Nanobody variants against a Streptomyces STAS domain-containing protein

The target is a STAS domain-containing protein from Streptomyces, possibly a single domain of it: MEATHARTAQEAVVTLDPHRSTQNAPVWIAEAGGRHAVLAFSGTLDSDALQVLEELLMDPRLREPTDWTLEMSGLENIDLASAYALMRAVTRAPKPVSLTVRGARPAVHRVLRQAGLDTVVTYAE

The starting binder is a nanobody, numbered sequentially along its chain: QVQLVESGGGLVQAGGSLRLSCAASRRTSGIGAMAWFRQAPGKEREFVAKINFYDDRTTYGDSVKGRFTISRDNAEYLVYLQMDSLKPEDTAVYYCAADRFNLRHTREEWFNYWGQGTQVTVSS

Predicted complex (target, then binder):
């Protein structure tokens, strides 16, 4: 491979598809505009990632959108503390947030249910 | 807050090379991406290059692709812009930008932190 530095090391794609996992990034804001926000997840959300998640949930870009999508197809595992952080962010919103979870695997579904997100969420695909 | 400081600007003849550096403060818990933008007199600010800090993927604006290379060094949250084959049209103030949670967007409104800029002038 190598040698062609422009092709392998710098063959970057602007569009990281929100349905594709980004390596090593635990959580990010894929979209935020108007009424809609998309938060994307990958890998494992454990105690090391909790502070990062909590800081993301306070990002000013999330203040206006009332329709949140959690893109979880790249998420392998989530701990209960992180699921509670999601629940707190939704319940503390000044207006009701319509929450959709996409692509959650069974292990992730189970933890989200334990945290009570089933009461406020629509699951998809 | 993230503070960004650019350096390395200056005057260079067409066909020459220049390397810009941007240092980010280490007071934040992380940066997701860093980018370079530029603004020529009388023109809108233009995206130049971005590096994703999670996988080192890079993105380039069409006008600089093949001539400019963005790279980074983890030691001081340092990002470099190597500019080769410079043209008079590359004359601009170059700005370093960063965002914590933006991995994919290249538009300037998706970057929350900005440096003060460094002037690059390419003479013919």
């Amino acid at each position: 491979m190598e040698a062609t530095h422009a092709r392998t090391a710098q063959e970057a794609v602007v569009t990281l598809d929100p349905h594709r996992s980004t390596q090593n990034a635990p959580v990010w804001i894929a979209e935020a505009g108007g009424r809609h926000a998309v938060l994307a997840f990958s890998g494992t959300l454990d105690s090391d990632a909790l502070q990062v998640l909590e800081e993301l949930l306070m990002d000013p870009r999330l203040r206006e959108p009332t329709d949140w999508t959690l893109e979880m197809s790249g998420l392998e595992n989530i701990d209960l503390a992180s699921a509670y952080a999601l629940m707190r962010a939704v319940t503390r919103a000044p207006k009701p947030v319509s929450l959709t979870v996409r692509g959650a695997r069974p292990a992730v579904h189970r933890v989200l249910r334990q945290a009570g997100l089933d009461t406020v969420v629509t699951y998809a695909e | 807050q993230v503070q960004l400081v650019e350096s390395g600007g200056g005057l260079v003849q067409a066909g020459g090379s220049l390397r810009l550096s941007c240092a980010a403060s280490r007071r934040t818990s992380g940066i997701g991406a860093m980018a370079w933008f530029r603004q020529a007199p009388g023109k809108e600010r233009e995206f130049v290059a971005k590096i994703n800090f999670y996988d080192d993927r890079t993105t380039y604006g069409d006008s600089v692709k093949g001539r400019f290379t963005i790279s980074r060094d983890n030691a001081e949250y340092l990002v470099y812009l190597q500019m080769d084959s410079l043209k008079p049209e590359d004359t601009a103030v170059y700005y370093c930008a960063a965002d914590r949670f933006n991995l994919r967007h290249t538009r300037e409104e998706w970057f929350n932190y900005w440096g003060q800029g460094t002037q690059v002038t390419v003479s013919s």

All structures and binding effects described here are predicted, not measured.

Trial 1 makes two mutations in the binder's CDR3, Arg104→Glu and Trp110→Val. Arg104 rests against target Ala30 and forms a salt bridge with Glu31, while Trp110 covers target Ile29, Glu31, Ala32 and Arg61. Against the starting design, the variant loses heavily on predicted affinity, and it cannot be placed reliably on the target. An acid near Glu31 could be repelled, and valine offers far less surface than an indole, but the two effects cannot be separated here.

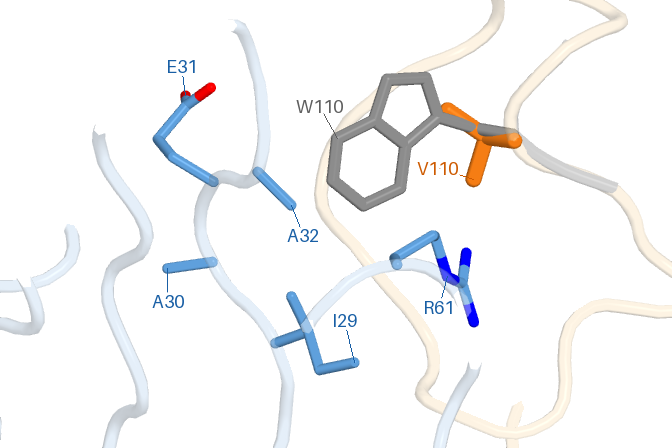
Trp110→Val laid onto the earlier pose, with the old side chain gray, the new one orange, and target Ile29, Glu31, Ala32 and Arg61 blue. Throughout, dashed lines are the polar contacts of just the one model drawn; the text follows the consensus of the predictions, so the two can differ.

Trial 2 pairs Asn52→Val in CDR2 with Asn102→Tyr in CDR3. Asn52 has no consistent partner on the target, and Asn102 only grazes target Arg61. Per the model, the pair probably impairs recognition severely. No convincing complex emerges, and such sparse original contacts do not explain why. The starting design remains the current lead.

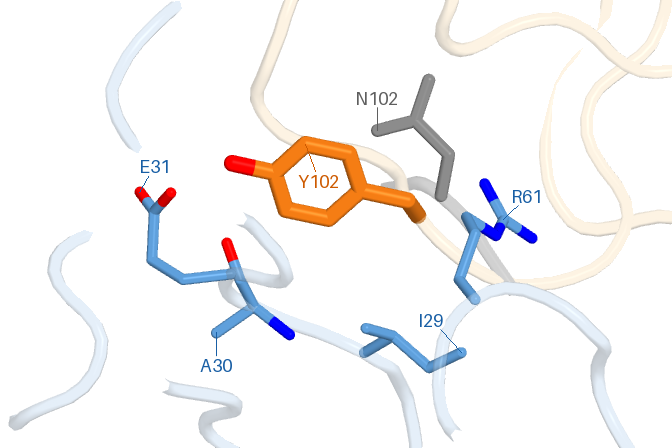
Asn102→Tyr laid onto the earlier pose, near target Ile29, Ala30, Glu31 and Arg61.

Trial 3 combines Thr58→Asn in CDR2 with Thr106→Val in CDR3. Thr58 brushes target Ala9, Gln10 and Ala12, whereas Thr106 makes no lasting contact. Predicted binding under these mutations is improved, and both pass into the current lead. The binder settles differently, yet neither new side chain holds on to the target. The benefit may be indirect, perhaps through loop shape, and cannot be assigned to either mutation.

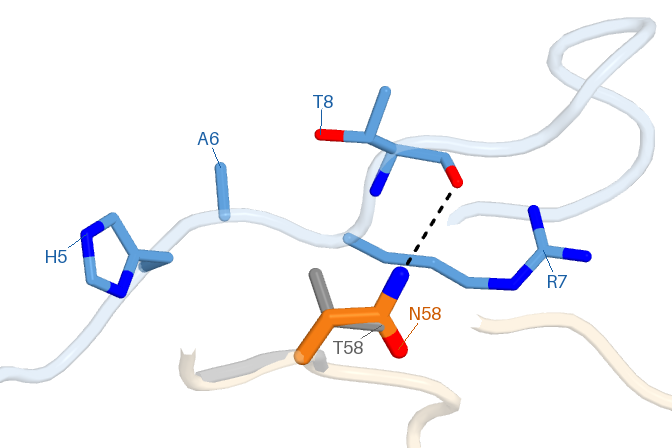
Thr58→Asn with the old binder laid onto the new pose, beside target His5, Ala6, Arg7 and Thr8.

Trial 4 is Arg104→Tyr in CDR3. In the current lead, the arginine hydrogen-bonds to the backbone of target Ala30 and pairs with Glu31. The mutation is predicted to make a better binder, and it is carried forward. Tyr104 lies against target Trp28, and the pose adjusts so that binder Asp56 gains a salt bridge with target Arg20. Binder Arg72 also comes against Arg20, despite their like charges. Aromatic packing may be worth more here than the old ion pair, which has to compete with water, although the new pose could contribute too.

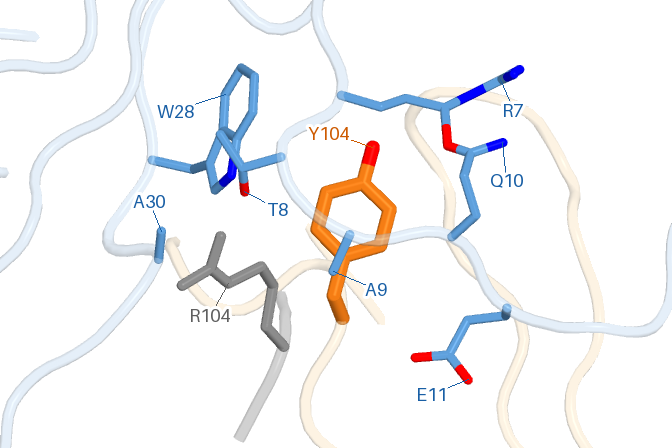
Arg104→Tyr with target Trp28, Ala30 and the stretch from Arg7 to Glu11.

Trial 5 makes Phe101→Leu in CDR3. Phe101 shares a main-chain hydrogen bond with target Ile29, on a strand, and packs against both that residue and the helical Glu55 and Leu56. My read of the prediction is probably a large loss in affinity. The variant has no well-defined bound position. Leucine keeps the hydrophobic character and the backbone groups, so the broad, flat ring is likely what fits between strand and helix.

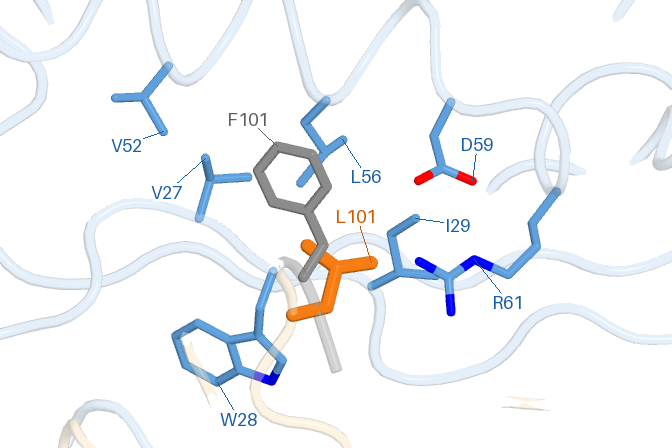
Phe101→Leu laid onto the earlier pose, among target Val27, Ile29, Val52 and Leu56.

Trial 6 removes a charge from the binder's CDR2 with Asp55→Gln. The aspartate makes only glancing contact with target Thr22. For this mutation, computed binding is about steady, and the current lead is kept. The pose moves and Gln55 finds no regular partner, suggesting that this peripheral charge contributes little.

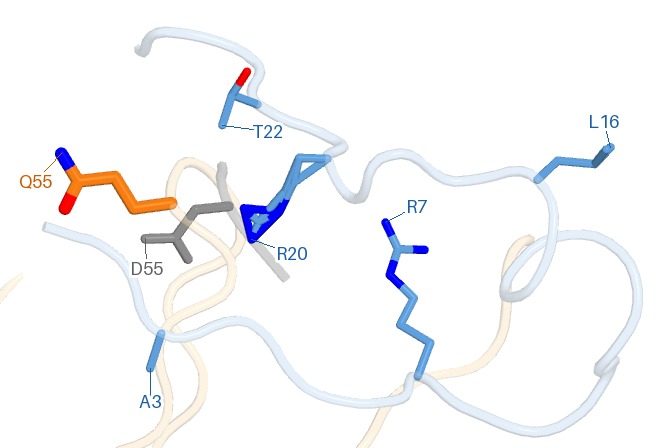
Asp55→Gln with target Leu16, Arg20 and Thr22.

Trial 7 is Thr59→Tyr, at a CDR2 position that just reaches target Glu11. Against the current lead, the variant loses on predicted affinity. Tyr59 sits against target Ala12 in an altered pose, and binder Arg100 gains packing with target Glu55. However, binder Arg72 stops packing against target Arg20, and binder Asp99 comes close to target Asp59. Bringing those two acids together may cost more than the added packing returns.

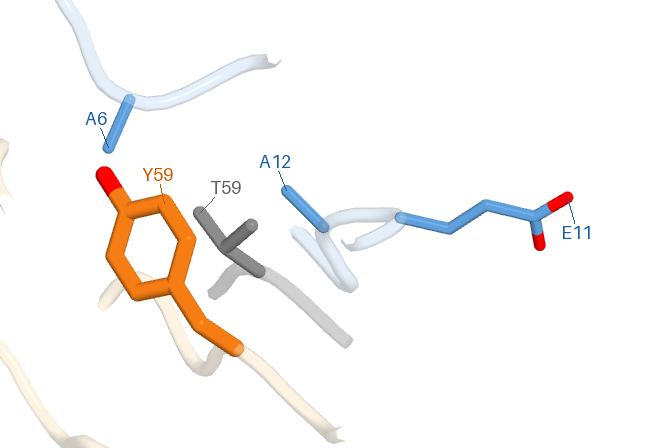
Thr59→Tyr with target Ala6, Glu11 and Ala12.

Trial 8 lengthens a CDR2 acid with Asp56→Glu. The aspartate forms the salt bridge to target Arg20. Per the model, the mutation probably leaves recognition intact, and the current lead stays. In the shifted pose, Glu56 has no persistent contact and binder Arg72 no longer rests on Arg20. Since both interactions go at little apparent cost, the Arg20 patch seems to be a minor part of the interface.

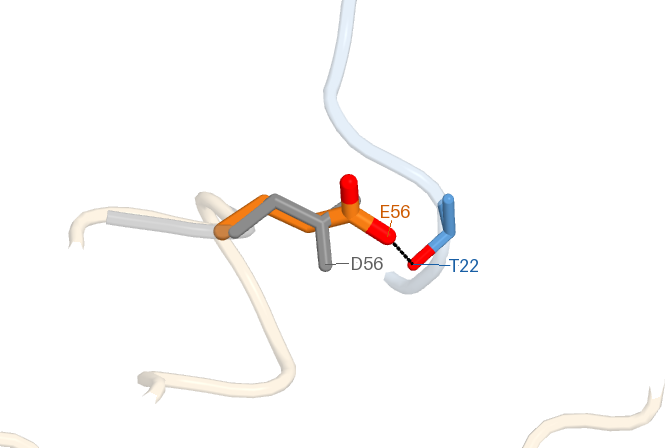
Asp56→Glu with the old binder laid onto the new pose, near target Thr22.

Trial 9 changes two CDR3 residues, Phe101→Tyr and Leu103→Val. Phe101 contacts target Ile29, Glu55 and Leu56, and Leu103 leans on target Trp28. Modelled binding under the pair is greatly impaired, with no dependable pose. The added hydroxyl may be hard to bury, and the shorter valine may fall short of Trp28. Either or both could be responsible.

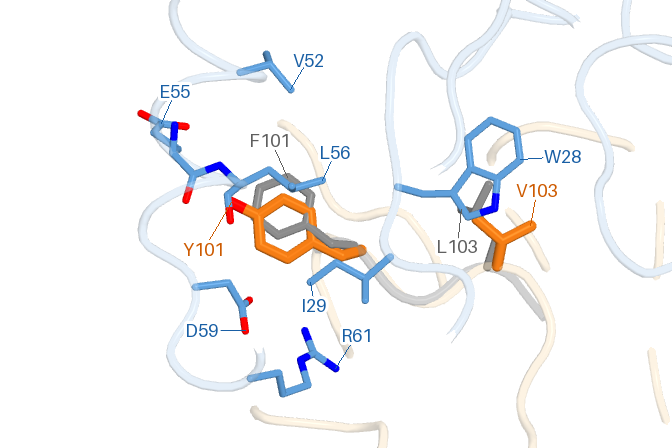
Phe101→Tyr and Leu103→Val laid onto the earlier pose, with target Trp28, Ile29, Glu55 and Leu56.

Trial 10 combines Asn58→Leu in CDR2 with Arg100→His in CDR3. In the current lead's pose, Asn58 makes a main-chain hydrogen bond with target Val13, and Arg100 forms a salt bridge with target Glu55. The result is predicted to be a far poorer binder, and its placement is uncertain. Histidine is shorter than arginine and mostly neutral, so it would probably pair poorly with Glu55, though the change at 58 may also matter.

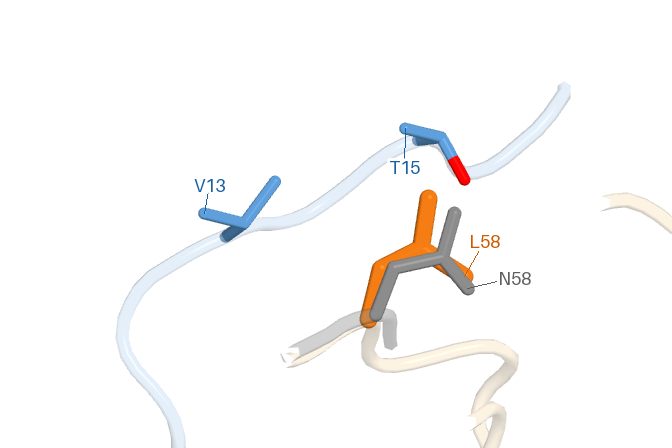
Asn58→Leu laid onto the earlier pose, beside target Val13 and Thr15.

Trial 11 brings Asp56→Glu together with Phe101→Ile. Binder Asp56 pairs with target Arg20, while Phe101 spans target Ile29, Glu55 and Leu56. I read this prediction as a probable steep loss in affinity. No clear binding mode remains. Asp56→Glu made little difference alone, so suspicion falls on the isoleucine, which, like leucine, lacks the ring that this site seems to need.

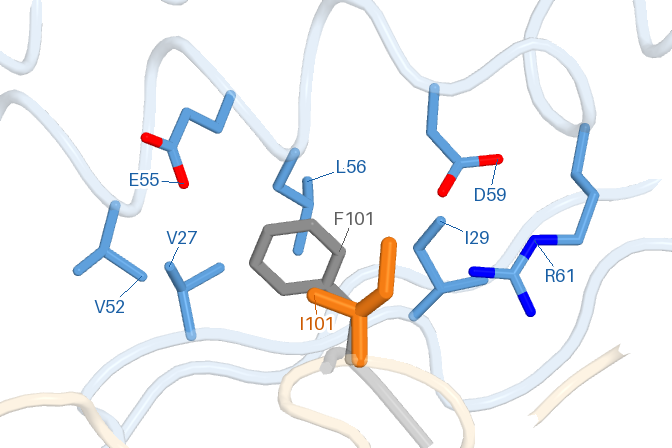
Phe101→Ile among target Val27, Ile29, Val52, Glu55 and Leu56.

Trial 12 pairs Tyr54→Leu in CDR2 with Asn112→Tyr in CDR3. Tyr54 lies over target Asn24 and Ala25, and Asn112 lightly touches target Asp59 and Arg61. For this pair, expected binding is much lower, and the complex is too uncertain to show new contacts. Losing the ring at 54 could remove useful packing, while adding one at 112 could crowd Arg61. The trial does not distinguish between them.

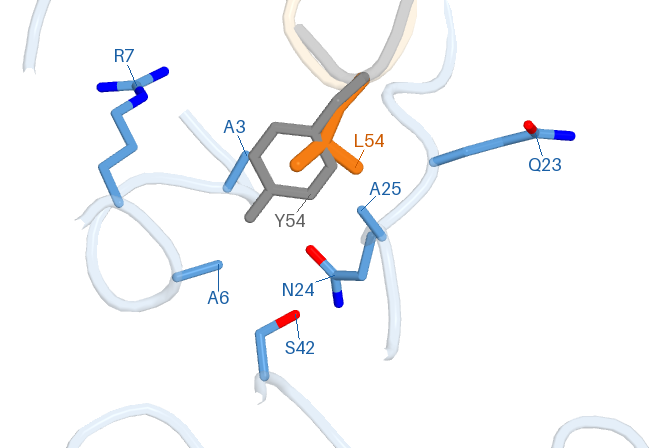
Tyr54→Leu laid onto the earlier pose, with target Gln23, Asn24, Ala25 and Ser42.

Trial 13 makes Asn58→His and Tyr104→Val. Asn58 has its backbone bond to target Val13, and Tyr104 sits against target Trp28. Against the current lead, the variant loses by a wide margin on predicted affinity. The binder moves, leaving His58 without a stable contact and Val104 only skimming target Ala30, while binder Arg72 parts from target Arg20. Loss of the Trp28 packing is a plausible cause, but the Val13 bond disappears as well.

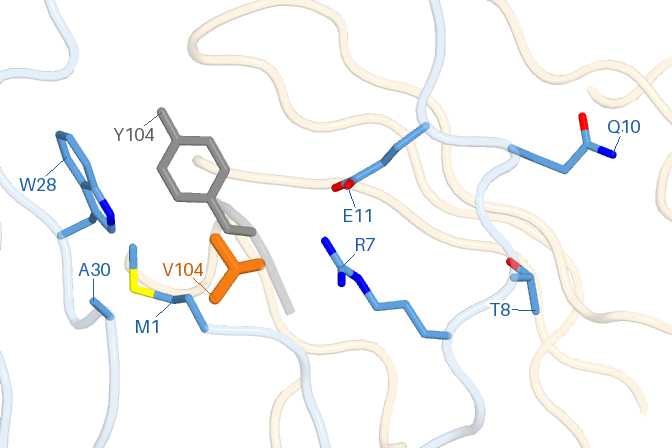
Tyr104→Val with target Arg7, Gln10, Glu11, Trp28 and Ala30.

Trial 14 is Tyr104→Ile alone, replacing the CDR3 ring that meets target Trp28. Per the model, this probably does serious harm to recognition. The pose changes, and Ile104 packs against target Ala30 instead. Hydrophobicity alone therefore seems insufficient. Tyrosine and the earlier arginine both have reach and a flat end, which a short, β-branched side chain cannot supply.

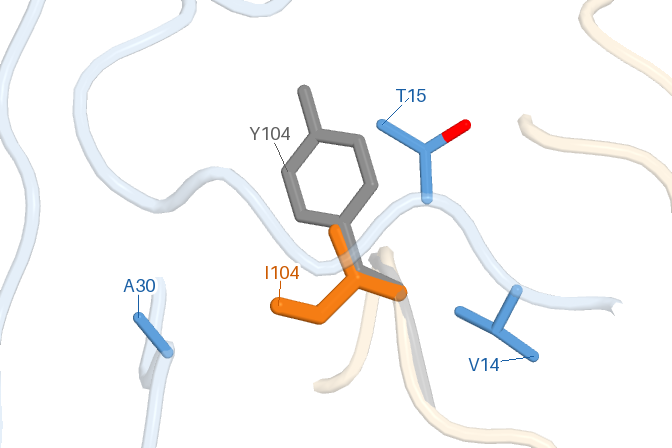
Tyr104→Ile with the old binder laid onto the new pose, near target Val14, Thr15 and Ala30.

Trial 15 makes Trp110→Leu in CDR3. The tryptophan spreads across target Ile29, Glu31, Ala32 and Arg61, and has a backbone hydrogen bond to that arginine. Predicted binding under this mutation is sharply impaired, and the binder finds no settled position. Leucine is probably too small to cover the strand and Arg61 at once. That fits the valine variant in trial 1, and here no second mutation clouds the result.

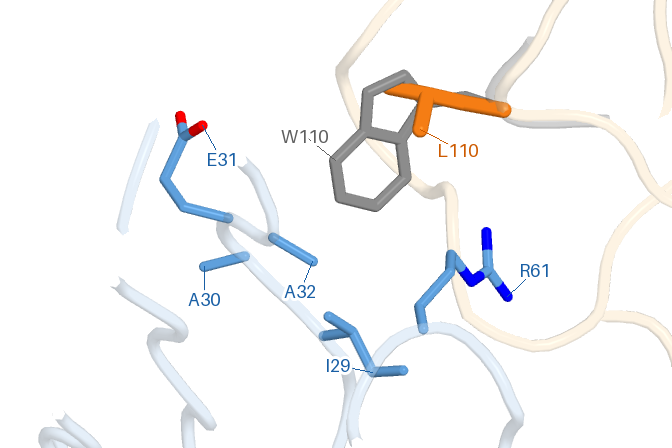
Trp110→Leu laid onto the earlier pose, with target Ile29, Glu31, Ala32 and Arg61.

Trial 16 combines Arg57→Trp in CDR2 with Tyr104→Leu in CDR3. Arg57 makes faint contact with target Gln10, Val13 and Val14, and Tyr104 adjoins target Trp28. The mutations are predicted to leave a much poorer binder than the current lead. In a rearranged pose, both new residues lie against target Arg7, Leu104 also reaches Ala12, and binder Arg72 leaves target Arg20. These N-terminal contacts may be a poor substitute for Trp28, although the bulky Trp57 could carry its own cost.

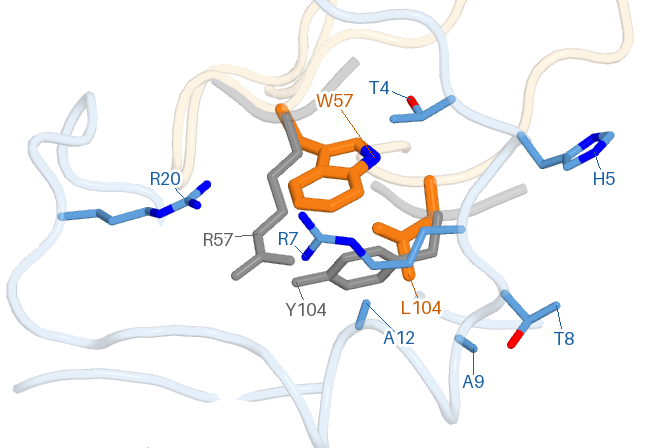
Tyr104→Leu and Arg57→Trp with target Arg7, Ala12 and Arg20.

Trial 17 is Tyr54→Pro, at the CDR2 position that covers target Asn24 and Ala25. My read of the model is probably a major loss in affinity. The binder repositions, and Pro54 makes a backbone hydrogen bond with target Arg20 in place of the old packing. Proline restricts the backbone, but the similar result with leucine in trial 12 suggests that the missing tyrosine side chain may itself be the problem.

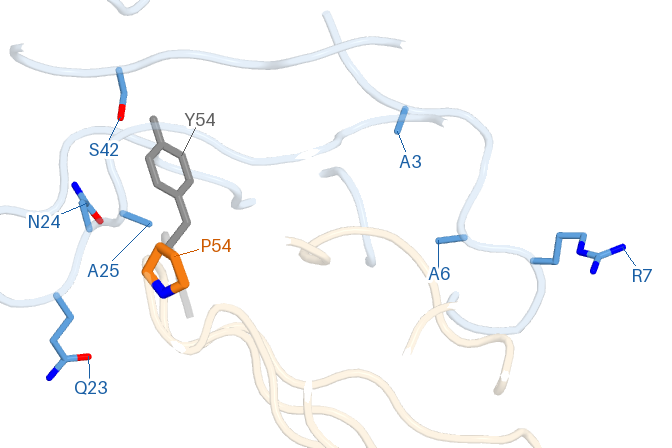
Tyr54→Pro with target Gln23, Asn24, Ala25 and Ser42.

Trial 18 shortens a CDR3 side chain with Asn112→Ser. The asparagine sits at the fringe of target Asp59 and Arg61. For this mutation, computed binding is higher, and the variant becomes the current lead. The pose adjusts, and Ser112 keeps only a light touch on Arg61, so its contacts do not explain the gain. A smaller residue may let its neighbours settle better, which would also fit the poor result for the pair containing Tyr112.

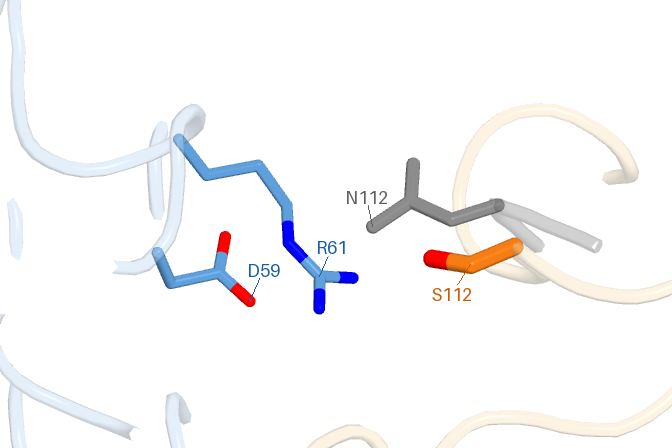
Asn112→Ser beside target Asp59 and Arg61.

The best design of the series carries Thr58→Asn, Arg104→Tyr, Thr106→Val and Asn112→Ser. Its interface is modelled with confidence, and it is predicted to bind far better than the starting nanobody.

Its sequence is: QVQLVESGGGLVQAGGSLRLSCAASRRTSGIGAMAWFRQAPGKEREFVAKINFYDDRNTYGDSVKGRFTISRDNAEYLVYLQMDSLKPEDTAVYYCAADRFNLYHVREEWFSYWGQGTQVTVSS

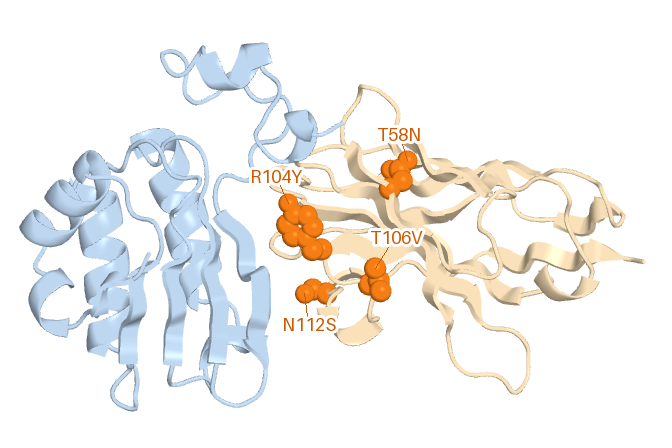
The whole final complex, with the target pale blue, the binder pale orange and the side chains that differ from the start as orange spheres.

The predictions favor a binder whose CDR3 lays large, mostly aromatic side chains along the target strand from Trp28 to Ala32. Binder Phe101 links that strand to target Glu55 and Leu56, Trp110 links it to target Arg61, and Tyr104 joins Leu103 against target Trp28. Single mutations support all three aromatics. Around them, binder His105 bonds to the backbone of target Ala30, and binder Asp99 and Arg100 pair with target Arg61 and Glu55, respectively, though none of these is changed alone. In CDR2, Phe53 makes a backbone hydrogen bond with target Gln23, and tyrosine is favored at 54, where it now bonds to target Ser42.

At the binder's edges, the predictions favor a small serine at 112 and the combination of Asn58 with Val106, and they tolerate conservative changes at 55 and 56. They argue against aliphatic replacements at 101, 104 and 110, proline at 54 and tyrosine at 59, and against changing Asn52 and Asn102 together to valine and tyrosine. Packing on the target's N-terminal segment is not expected to make up for losing aromatic contact with the strand.